# An antibody Fv against a Streptomyces acyl carrier protein

The starting design is an antibody Fv that lies across the helices of an acyl carrier protein from Streptomyces. All structures and binding effects here are computational predictions, not laboratory measurements.

Target: MRAEAAATIRAFLARRFPDETVEDGQDIFATGLATSLFTMELVRFVERTFGFEVPDRELQMSSFRSIDAMADLVVRMDTASATG

Starting design: VH: QVQLVQSGAEVKKPGASVKVSCKASGYSLSIQGISWVRQAPGQGIEWMGWISRKDGSTNYAQKVQGRVTMTTDRSTSTAYMDLRSLRSDDTAVYYCARARYYREGSTIFITDVDVWGQGTTVTVSS VL: DVVMTQSPLSLPVTLGQPASISCRSSQSLLDSDGFIDLNWFQQRPGQSPRRLIYKGSLRASGVPDRFSGSGSGTDFTLKISRVEAEDVGFYYCMQLLQLPLTFGGGTKVEIK

Co-folded model of the target and the binder:
Amino acid sequence: MRAEAAATIRAFLARRFPDETVEDGQDIFATGLATSLFTMELVRFVERTFGFEVPDRELQMSSFRSIDAMADLVVRMDTASATG
Amino acid sequence: QVQLVQSGAEVKKPGASVKVSCKASGYSLSIQGISWVRQAPGQGIEWMGWISRKDGSTNYAQKVQGRVTMTTDRSTSTAYMDLRSLRSDDTAVYYCARARYYREGSTIFITDVDVWGQGTTVTVSS
Amino acid sequence: DVVMTQSPLSLPVTLGQPASISCRSSQSLLDSDGFIDLNWFQQRPGQSPRRLIYKGSLRASGVPDRFSGSGSGTDFTLKISRVEAEDVGFYYCMQLLQLPLTFGGGTKVEIK
């Protein structure tokens, strides 16, 4: 789950920024890679790819700051729902 | 960790119905879909349809539309595929598989199919 | 519907040698995120399908690195760099661009 989520997000960033090496823990906002338009693209990419809507409490920089943060978000969203 | 466990083999006569179950364990099901496929003996894989475990919405392959109903029971984490008016060419191994999806308007997009059930053999013979 | 054409139908291979399987789609599988909406599955004799490659080129967890996926547009390839005895079975591509999901006709890999 987490490893595949990280790999998928890493591949997306590598395509979007082919001349950059983005480490899994690297803050993409601090480096200037993430503009406000790209941040919207990134949120939608995560939602489409992993099949959830990002709740309002997760629509913040800390959840999208790095590959690791987004992989952790995916794990939280996948485990947050009760089995019914 | 994630498992899909299907119900046992079935032998049916033409005109009968079969209901295959697919029980999920080891993951959250509220954001997941279940896709159903079948594989006739010596043949390739054919998609039959899909159901959202979130809201129960479905999409069925044209070949089986009108004869198939897919449902879920959230309390038991089980999905069901009910195929009616069976014919000999419905003889196949039936698989459920976990499908990740998103919706845009009325359209469903499946973005991954990652975990497969063990299969359920359905034999339809006179 | 997106038509998936797979070749060869049968692929006899020598242990330790590379193998290559082709898949072609009737329309581009490239999505707006730059991924190929294609999975590759392995089905060993008597077993259910196992996902090998997703999004055209990403290796699923637990899949050996001798498996790789590549391609663009409408032409896709699954490669096994060094075939092992356990790789015998059927291989399928599947498109996820749109419903209905459609599969290639399959490739039987066998040791010669």
């Amino acid at each position: 789950m987490r490893a595949e989520a990280a790999a998928t997000i890493r591949a997306f960033l590598a395509r979007r920024f082919p001349d950059e090496t983005v480490e899994d823990g690297q803050d993409i906002f601090a480096t200037g890679l993430a503009t406000s338009l790209f941040t919207m693209e990134l949120v939608r990419f995560v939602e489409r790819t992993f099949g959830f809507e990002v709740p309002d409490r997760e629509l913040q920089m800390s959840s999208f700051r790095s590959i690791d943060a987004m992989a952790d978000l995916v794990v939280r969203m996948d485990t947050a729902s009760a089995t019914g | 960790q994630v498992q899909l466990v299907q119900s046992g083999a079935e032998v049916k006569k033409p005109g009968a119905s079969v209901k295959v179950s697919c029980k999920a364990s080891g993951y959250s099901l509220s954001i997941q879909g279940i896709s159903w496929v079948r594989q006739a003996p010596g043949q390739g894989i054919e998609w039959m349809g899909w159901i959202s475990r979130k809201d129960g919405s479905t999409n069925y392959a044209q070949k089986v539309q009108g004869r198939v109903t897919m449902t879920t029971d959230r309390s038991t984490s089980t999905a069901y595929m009910d195929l009616r008016s069976l014919r000999s060419d419905d003889t196949a191994v039936y698989y459920c598989a976990r499908a990740r999806y998103y919706r845009e308007g009325s359209t469903i997009f499946i973005t991954d199919v990652d975990v497969w059930g063990q299969g359920t053999t359905v034999t339809v013979s006179s | 519907d997106v038509v998936m054409t797979q070749s060869p139908l049968s692929l006899p291979v020598t242990l330790g040698q590379p193998a290559s399987i082709s898949c072609r789609s009737s329309q581009s599988l490239l999505d707006s995120d730059g991924f190929i909406d294609l999975n590759w599955f392995q089905q060993r004799p008597g077993q259910s399908p196992r996902r090998l490659i997703y999004k055209g080129s990403l290796r699923a967890s637990g899949v050996p690195d001798r498996f790789s996926g590549s391609g663009s547009g409408t032409d896709f390839t699954l490669k096994i760099s060094r075939v092992e005895a356990e790789d015998v079975g059927f291989y399928y591509c599947m498109q996820l661009l749109q419903l209905p999901l459609t599969f290639g006709g399959g490739t039987k890999v066998e040791i010669k």

Numbering runs sequentially along each chain. Binder residues are labelled VH or VL, and unlabelled residues belong to the target.

VL covers the first helix from Glu4 to Arg15 and reaches Phe45 and Arg48, while VH meets the stretch from Arg48 to Phe52, along with Asp78. Each mutant is compared with the parent sequence, the best design so far.

## 1. VH Ile31Phe

The interaction made by the VH Ile31Phe mutant is predicted to keep the strength of the parent sequence. In CDR-H1, the isoleucine packs against Phe52, whereas the phenylalanine finds no lasting contact, suggesting that this packing contributes little. The swap is not kept.

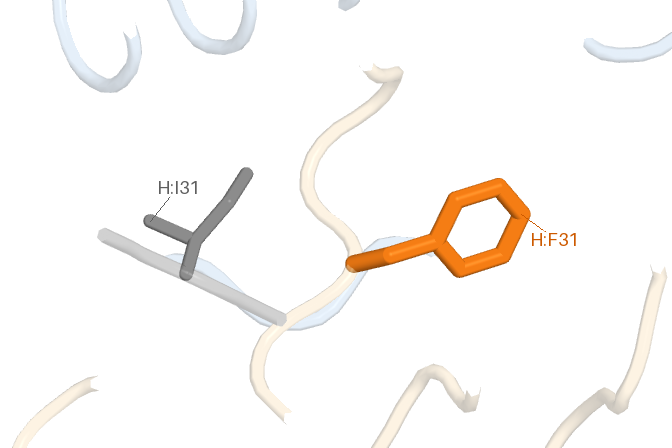
VH Ile31Phe, with the old binder overlaid on the new pose and no target residue near enough to draw; close-ups show old side chains gray, new ones orange and target residues blue. Only one of the repeated predictions is pictured each time, with dashes for its possible hydrogen bonds; the text goes by what most predictions agree on, which may be fewer bonds.

## 2. VH Ile31His

VH Ile31His leaves predicted binding about where it was. Histidine trades the Phe52 packing for a hydrogen bond to Asp78. The position seems to tolerate polar and nonpolar side chains alike, and the parent sequence stays.

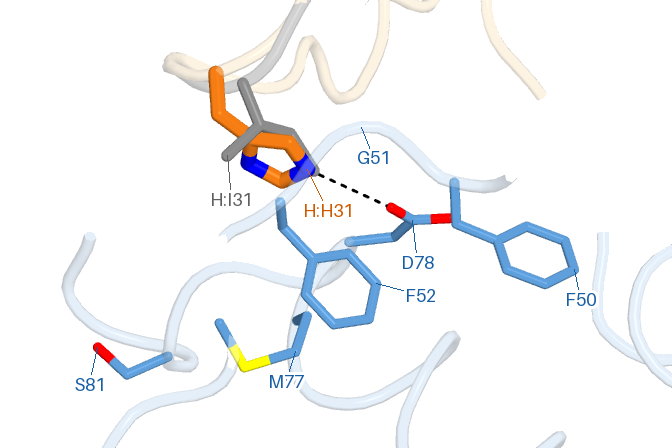
VH Ile31His beside Phe52, Met77 and Asp78.

## 3. VH Ile31Val, VH Thr111Lys and VL Ser61Lys

These swaps severely compromise predicted affinity, and no reliable pose emerges. In the parent sequence, VH Thr111 hydrogen-bonds to the Thr49 backbone and VL Ser61 to Glu4. Long lysines may fit poorly at such close polar contacts, though no swap is tested alone.

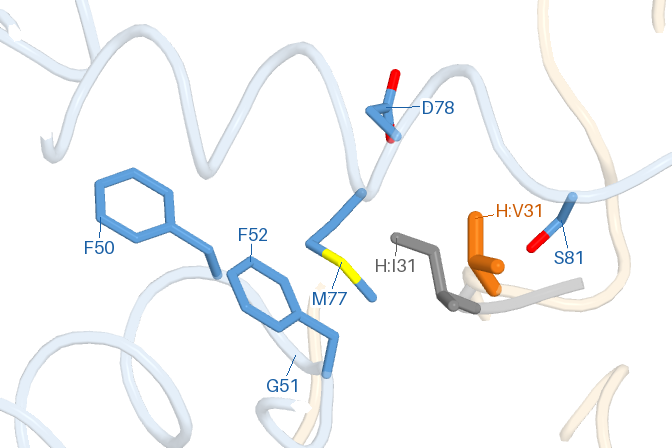
VH Ile31Val overlaid on the earlier pose, near Phe52 and Asp78.

## 4. VH Ile31Val, VH Tyr102Ala and VL Gly34Arg

For this mutant, the computed strength of binding persists. VH Val31 only grazes Gly51, but VH Ala102 still packs against Arg48, which gains a salt bridge from VH Glu104. VL Arg34 keeps the backbone hydrogen bond to Arg15 and adds packing there, while approaching the like charge of Arg16.

Gains and losses may cancel, and nothing is carried forward. Valine's tolerance here points to the lysines in mutant 3.

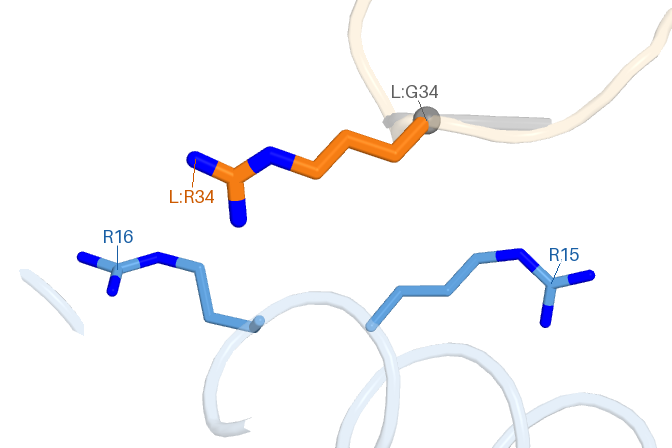
VL Gly34Arg beside Arg15 and Arg16.

## 5. VH Tyr101Leu and VL Tyr54Thr

These substitutions sharply reduce predicted affinity and leave no dependable pose. VH Tyr101 merely brushes Gly51, whereas the framework residue VL Tyr54 packs on Glu4 and hydrogen-bonds to its backbone and to Thr8. Threonine is probably too short to do the same, making it the likelier cause.

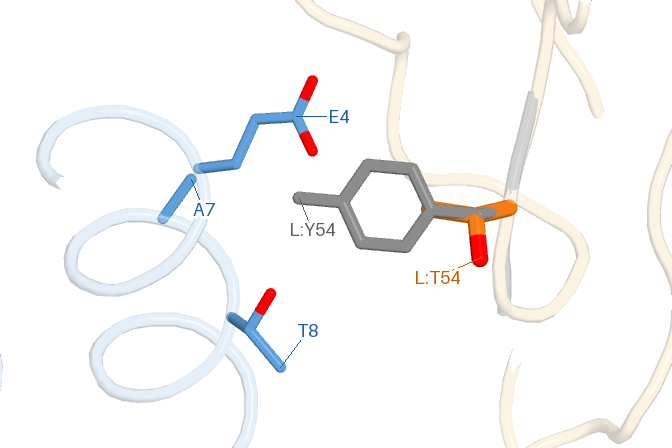
VL Tyr54Thr overlaid on the earlier pose, near Glu4, Ala7 and Thr8.

## 6. VH Ser30Gln, VL Ser32Val and VL Lys55Asn

These swaps are predicted to impair binding. The Fv adopts a different pose, in which VL Asn55 packs against Arg48, whereas the lysine lay on Thr8. The faint contacts of VH Ser30 with Ser81 and VL Ser32 with Arg48 disappear. Losing the Thr8 packing may contribute, but the effects cannot be separated.

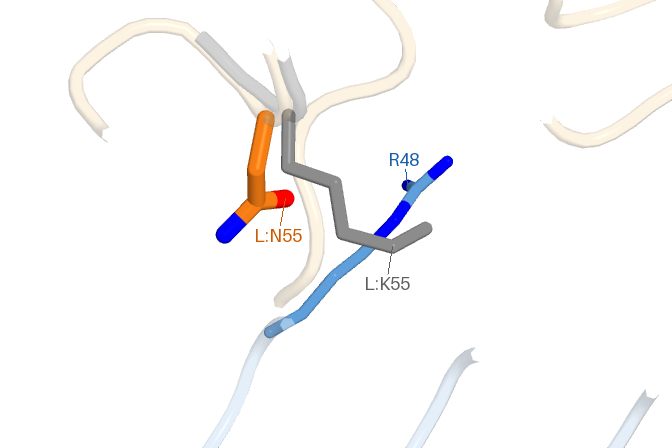
VL Lys55Asn near Arg48, with the old binder overlaid on the new pose.

## 7. VL Tyr54Lys

The modelled interaction of the VL Tyr54Lys mutant is far weaker than that of the parent sequence. Lysine still packs on Glu4 and hydrogen-bonds to Thr8, but exchanges the bond to the Glu4 backbone for a salt bridge. Complementary charge appears a poor substitute for a rigid ring holding a hydroxyl in place, a reading that also fits mutant 5.

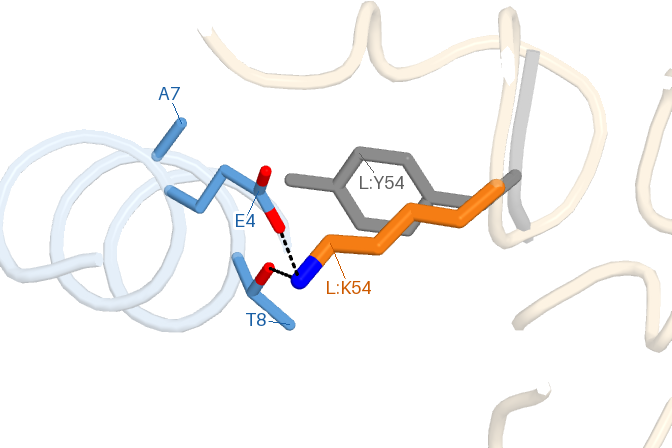
VL Tyr54Lys beside Glu4, Ala7 and Thr8.

## 8. VH Ser28Tyr and VL Phe35Pro

This pair pushes predicted binding steeply downward, with no trustworthy pose. VH Ser28 only skims Asp78 and Ser81, while VL Phe35 nestles among Ala11, Phe12, Arg15 and Phe45. Proline removes that aromatic surface and constrains the CDR-L1 backbone, plausibly explaining the loss, although the added bulk in VH may share responsibility.

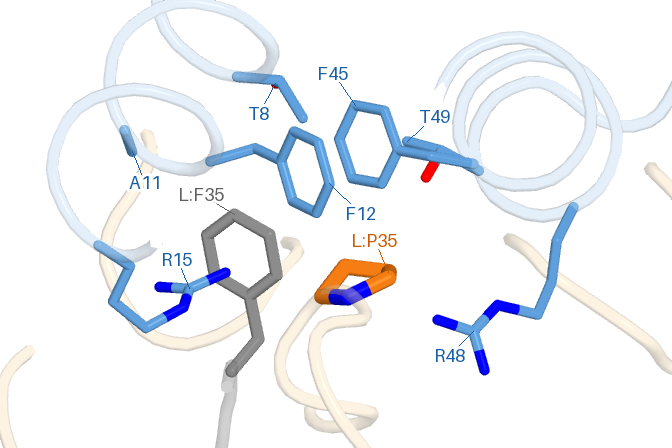
VL Phe35Pro facing Ala11, Phe12, Arg15 and Phe45.

## 9. VL Ala60Val

The VL Ala60Val mutation compromises predicted affinity. Either residue makes only glancing contact with Glu4, but neighbouring VL Ser61 loses a hydrogen bond to it. The branched valine may disturb this part of CDR-L2, and a new salt bridge between VH Arg98 and Asp78 does not compensate.

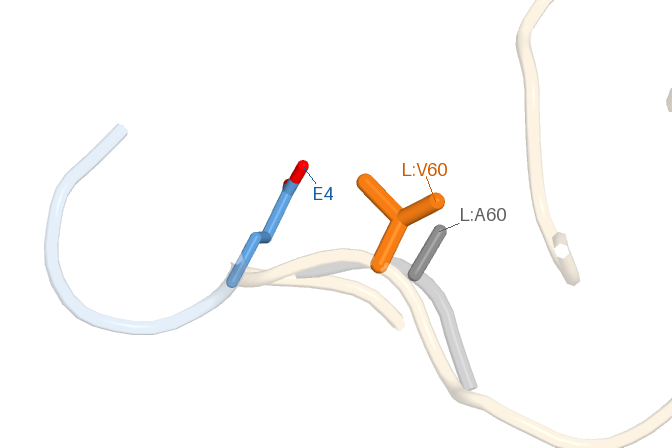
VL Ala60Val beside Glu4.

## 10. VH Tyr102Glu, VL Asp33Tyr and VL Phe35Glu

For this mutant, computed binding strength shrinks drastically and no credible pose remains. The swaps replace VH Tyr102, which packs on Arg48, VL Asp33, which forms a salt bridge with it, and the ring of VL Phe35. Placing a carboxylate against Phe12 and Phe45 where that ring sat is probably costly, but is not tested alone.

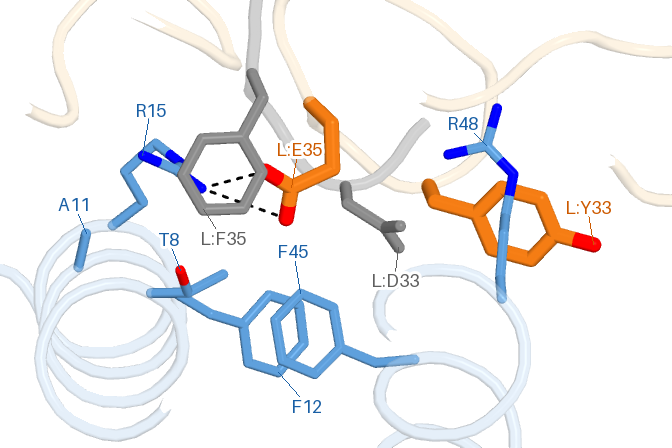
VL Phe35Glu and VL Asp33Tyr near Phe12, Arg15, Phe45 and Arg48.

## 11. VH Tyr102Glu and VL Ser61Arg

These substitutions greatly reduce expected affinity, again without a reliable pose. Arginine might seem suited to Glu4, yet it replaces a small serine already hydrogen-bonded there, as lysine does in mutant 3. However, VH Tyr102Glu, which replaces a ring packed on Arg48, also appears in mutant 10, so either swap could be responsible.

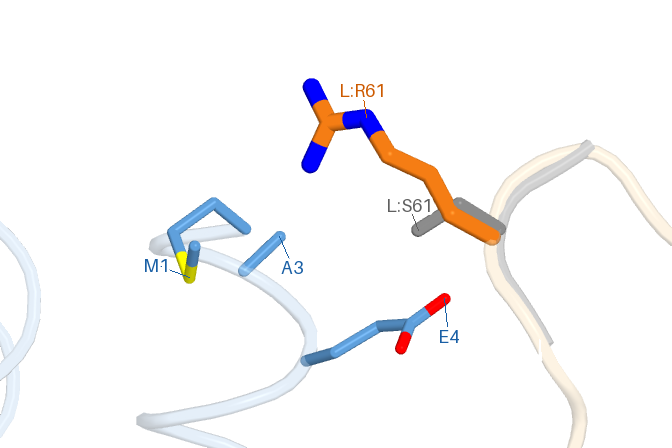
VL Ser61Arg overlaid on the earlier pose, near Met1, Ala3 and Glu4.

## 12. VH Arg100Thr and VL Ala60Ser

This pair is predicted to improve binding. In CDR-H3, threonine keeps the packing on Phe50 but gives up arginine's hydrogen bond to that backbone and its salt bridge with Asp78. VL Ser60 still just grazes Glu4. VH Thr111 shifts its backbone partner from Thr49 to Arg48, and VL Tyr54 loses its packing on Glu4.

These contacts do not readily explain the gain. The mutant becomes the parent sequence.

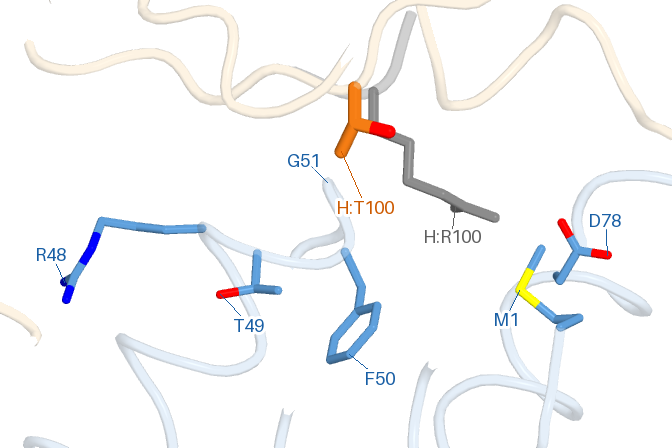
VH Arg100Thr near Arg48, Thr49, Phe50 and Asp78.

## 13. VH Gln32Lys, VH Ala99Ser and VL Asp33Tyr

The predicted interaction of this mutant gains strength over the parent sequence. VL Tyr33 packs on Phe12 and Phe45, which should suit a ring better than a carboxylate. The aspartate's salt bridge with Arg48 goes, but VH Glu104 forms one instead.

VH Lys32 brushes Phe50 as glutamine did, and VH position 99 still makes no lasting contact. The tyrosine is a plausible but unproven source of the gain, and all three swaps are carried forward.

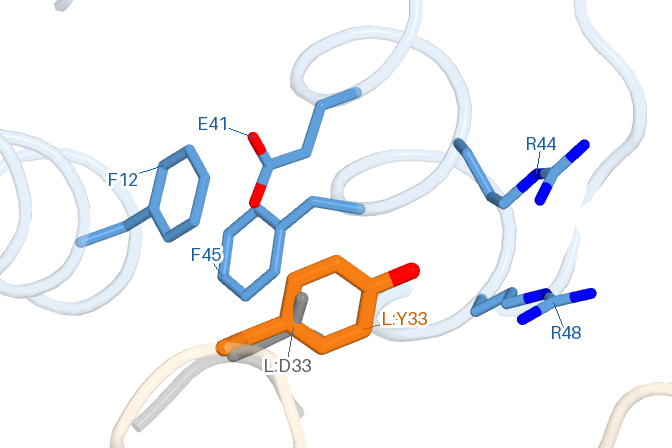
VL Asp33Tyr beside Phe12, Phe45 and Arg48.

## 14. VH Tyr102Phe, VL Tyr33Asp and VL Leu96Phe

These swaps push modelled binding far downward. VH Phe102 keeps the packing on Arg48, and VL position 96 has no persistent contact before or after. The restored VL Asp33 touches Phe12 and Phe45 without recovering its salt bridge, and VH Glu104 loses its own. Leaving Arg48 without these partners may explain the drop, though the reversion is not isolated.

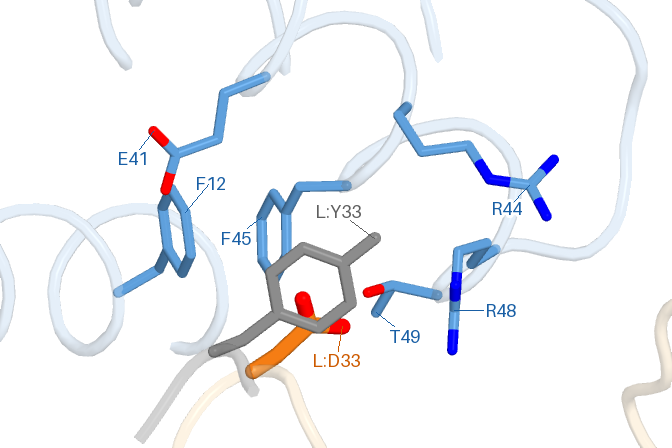
VL Tyr33Asp beside Phe12, Phe45 and Arg48.

## 15. VL Leu58Gln

The VL Leu58Gln mutation severely compromises predicted affinity. Leucine in CDR-L2 packs on Thr8 and Ala11, whereas glutamine only skims them and Ala7. VL Tyr54 also loses its hydrogen bond to Thr8, and new packing by VL Phe35 on Thr8 and VL Tyr54 on Glu4 does not compensate. These small helix residues seem to need a nonpolar cover.

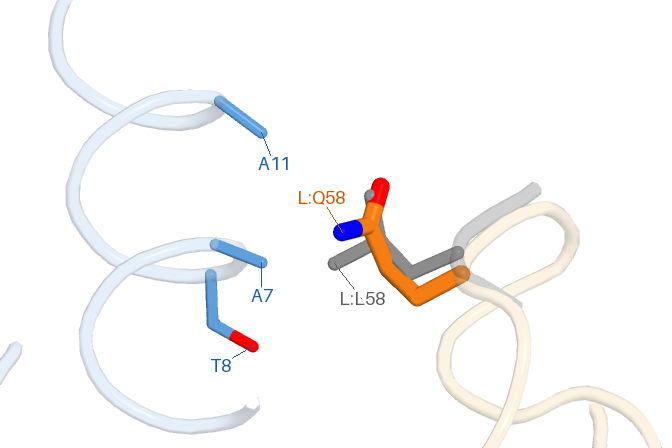
VL Leu58Gln beside Ala7, Thr8 and Ala11.

## 16. VH Arg98Gly

For the VH Arg98Gly mutant, the predicted strength of binding grows. Neither residue holds a contact with the target, so the effect is probably indirect, perhaps from making room at the base of CDR-H3. VH Lys32 gains a hydrogen bond to the Gly51 backbone and VL Tyr33 now packs on Arg48, although VH Asp114 approaches the like charge of Glu4. The swap is kept.

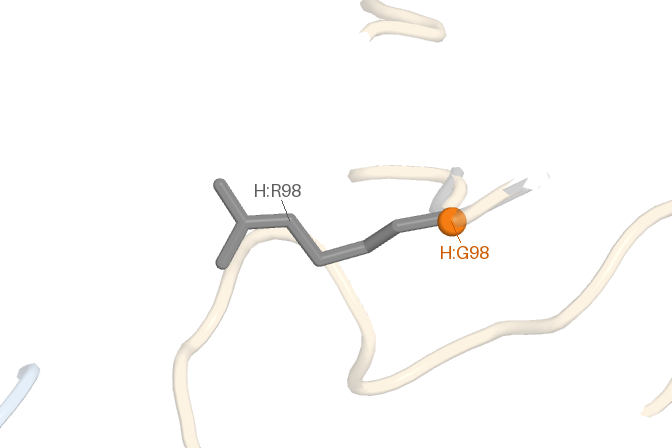
VH Arg98Gly, with no target residue near enough to draw.

## What the target asks of a binder

Mutant 16 is the best design overall, with a confidently modelled interface and far stronger predicted binding than the start. It carries Gln32Lys, Arg98Gly, Ala99Ser and Arg100Thr in VH, and Asp33Tyr and Ala60Ser in VL.

Final design: VH: QVQLVQSGAEVKKPGASVKVSCKASGYSLSIKGISWVRQAPGQGIEWMGWISRKDGSTNYAQKVQGRVTMTTDRSTSTAYMDLRSLRSDDTAVYYCAGSTYYREGSTIFITDVDVWGQGTTVTVSS VL: DVVMTQSPLSLPVTLGQPASISCRSSQSLLDSYGFIDLNWFQQRPGQSPRRLIYKGSLRSSGVPDRFSGSGSGTDFTLKISRVEAEDVGFYYCMQLLQLPLTFGGGTKVEIK

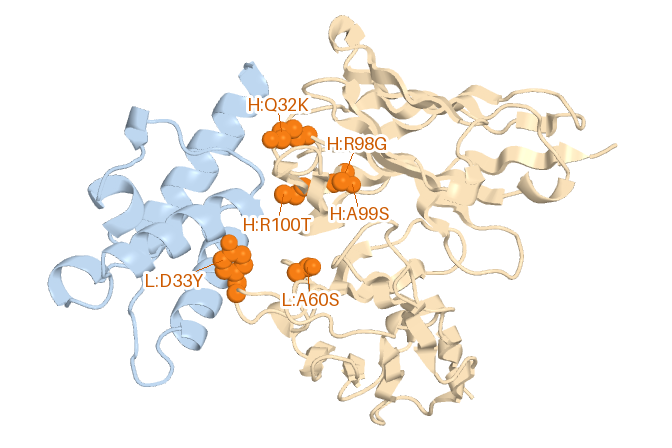
The final complex, with the target pale blue, the binder pale orange and side chains that differ from the start as orange spheres.

The predictions favor close packing along the first helix, most clearly by VL Tyr54 at Glu4 and Thr8 and by nonpolar VL Leu58 over Thr8 and Ala11. Combined swaps also point to aromatic rings at VL 33 and 35 against Phe12 and Phe45, and to small residues at VL 60 and 61 beside Glu4.

In the final model, VH Glu104 pairs with Arg48, VH Thr111 and VH Lys32 bond to the backbone between Arg48 and Gly51, and VH Leu29 packs around Phe52 and Met77. Small residues are favored at VH 98 and, less certainly, VH 100, while VH 31 is permissive.

The predictions disfavor polar replacements for the VL packing residues, branching at VL 60 and, more tentatively, long basic side chains at VL 61. Above all, they discourage trading a well-fitted side chain for a salt bridge on the strength of charge alone.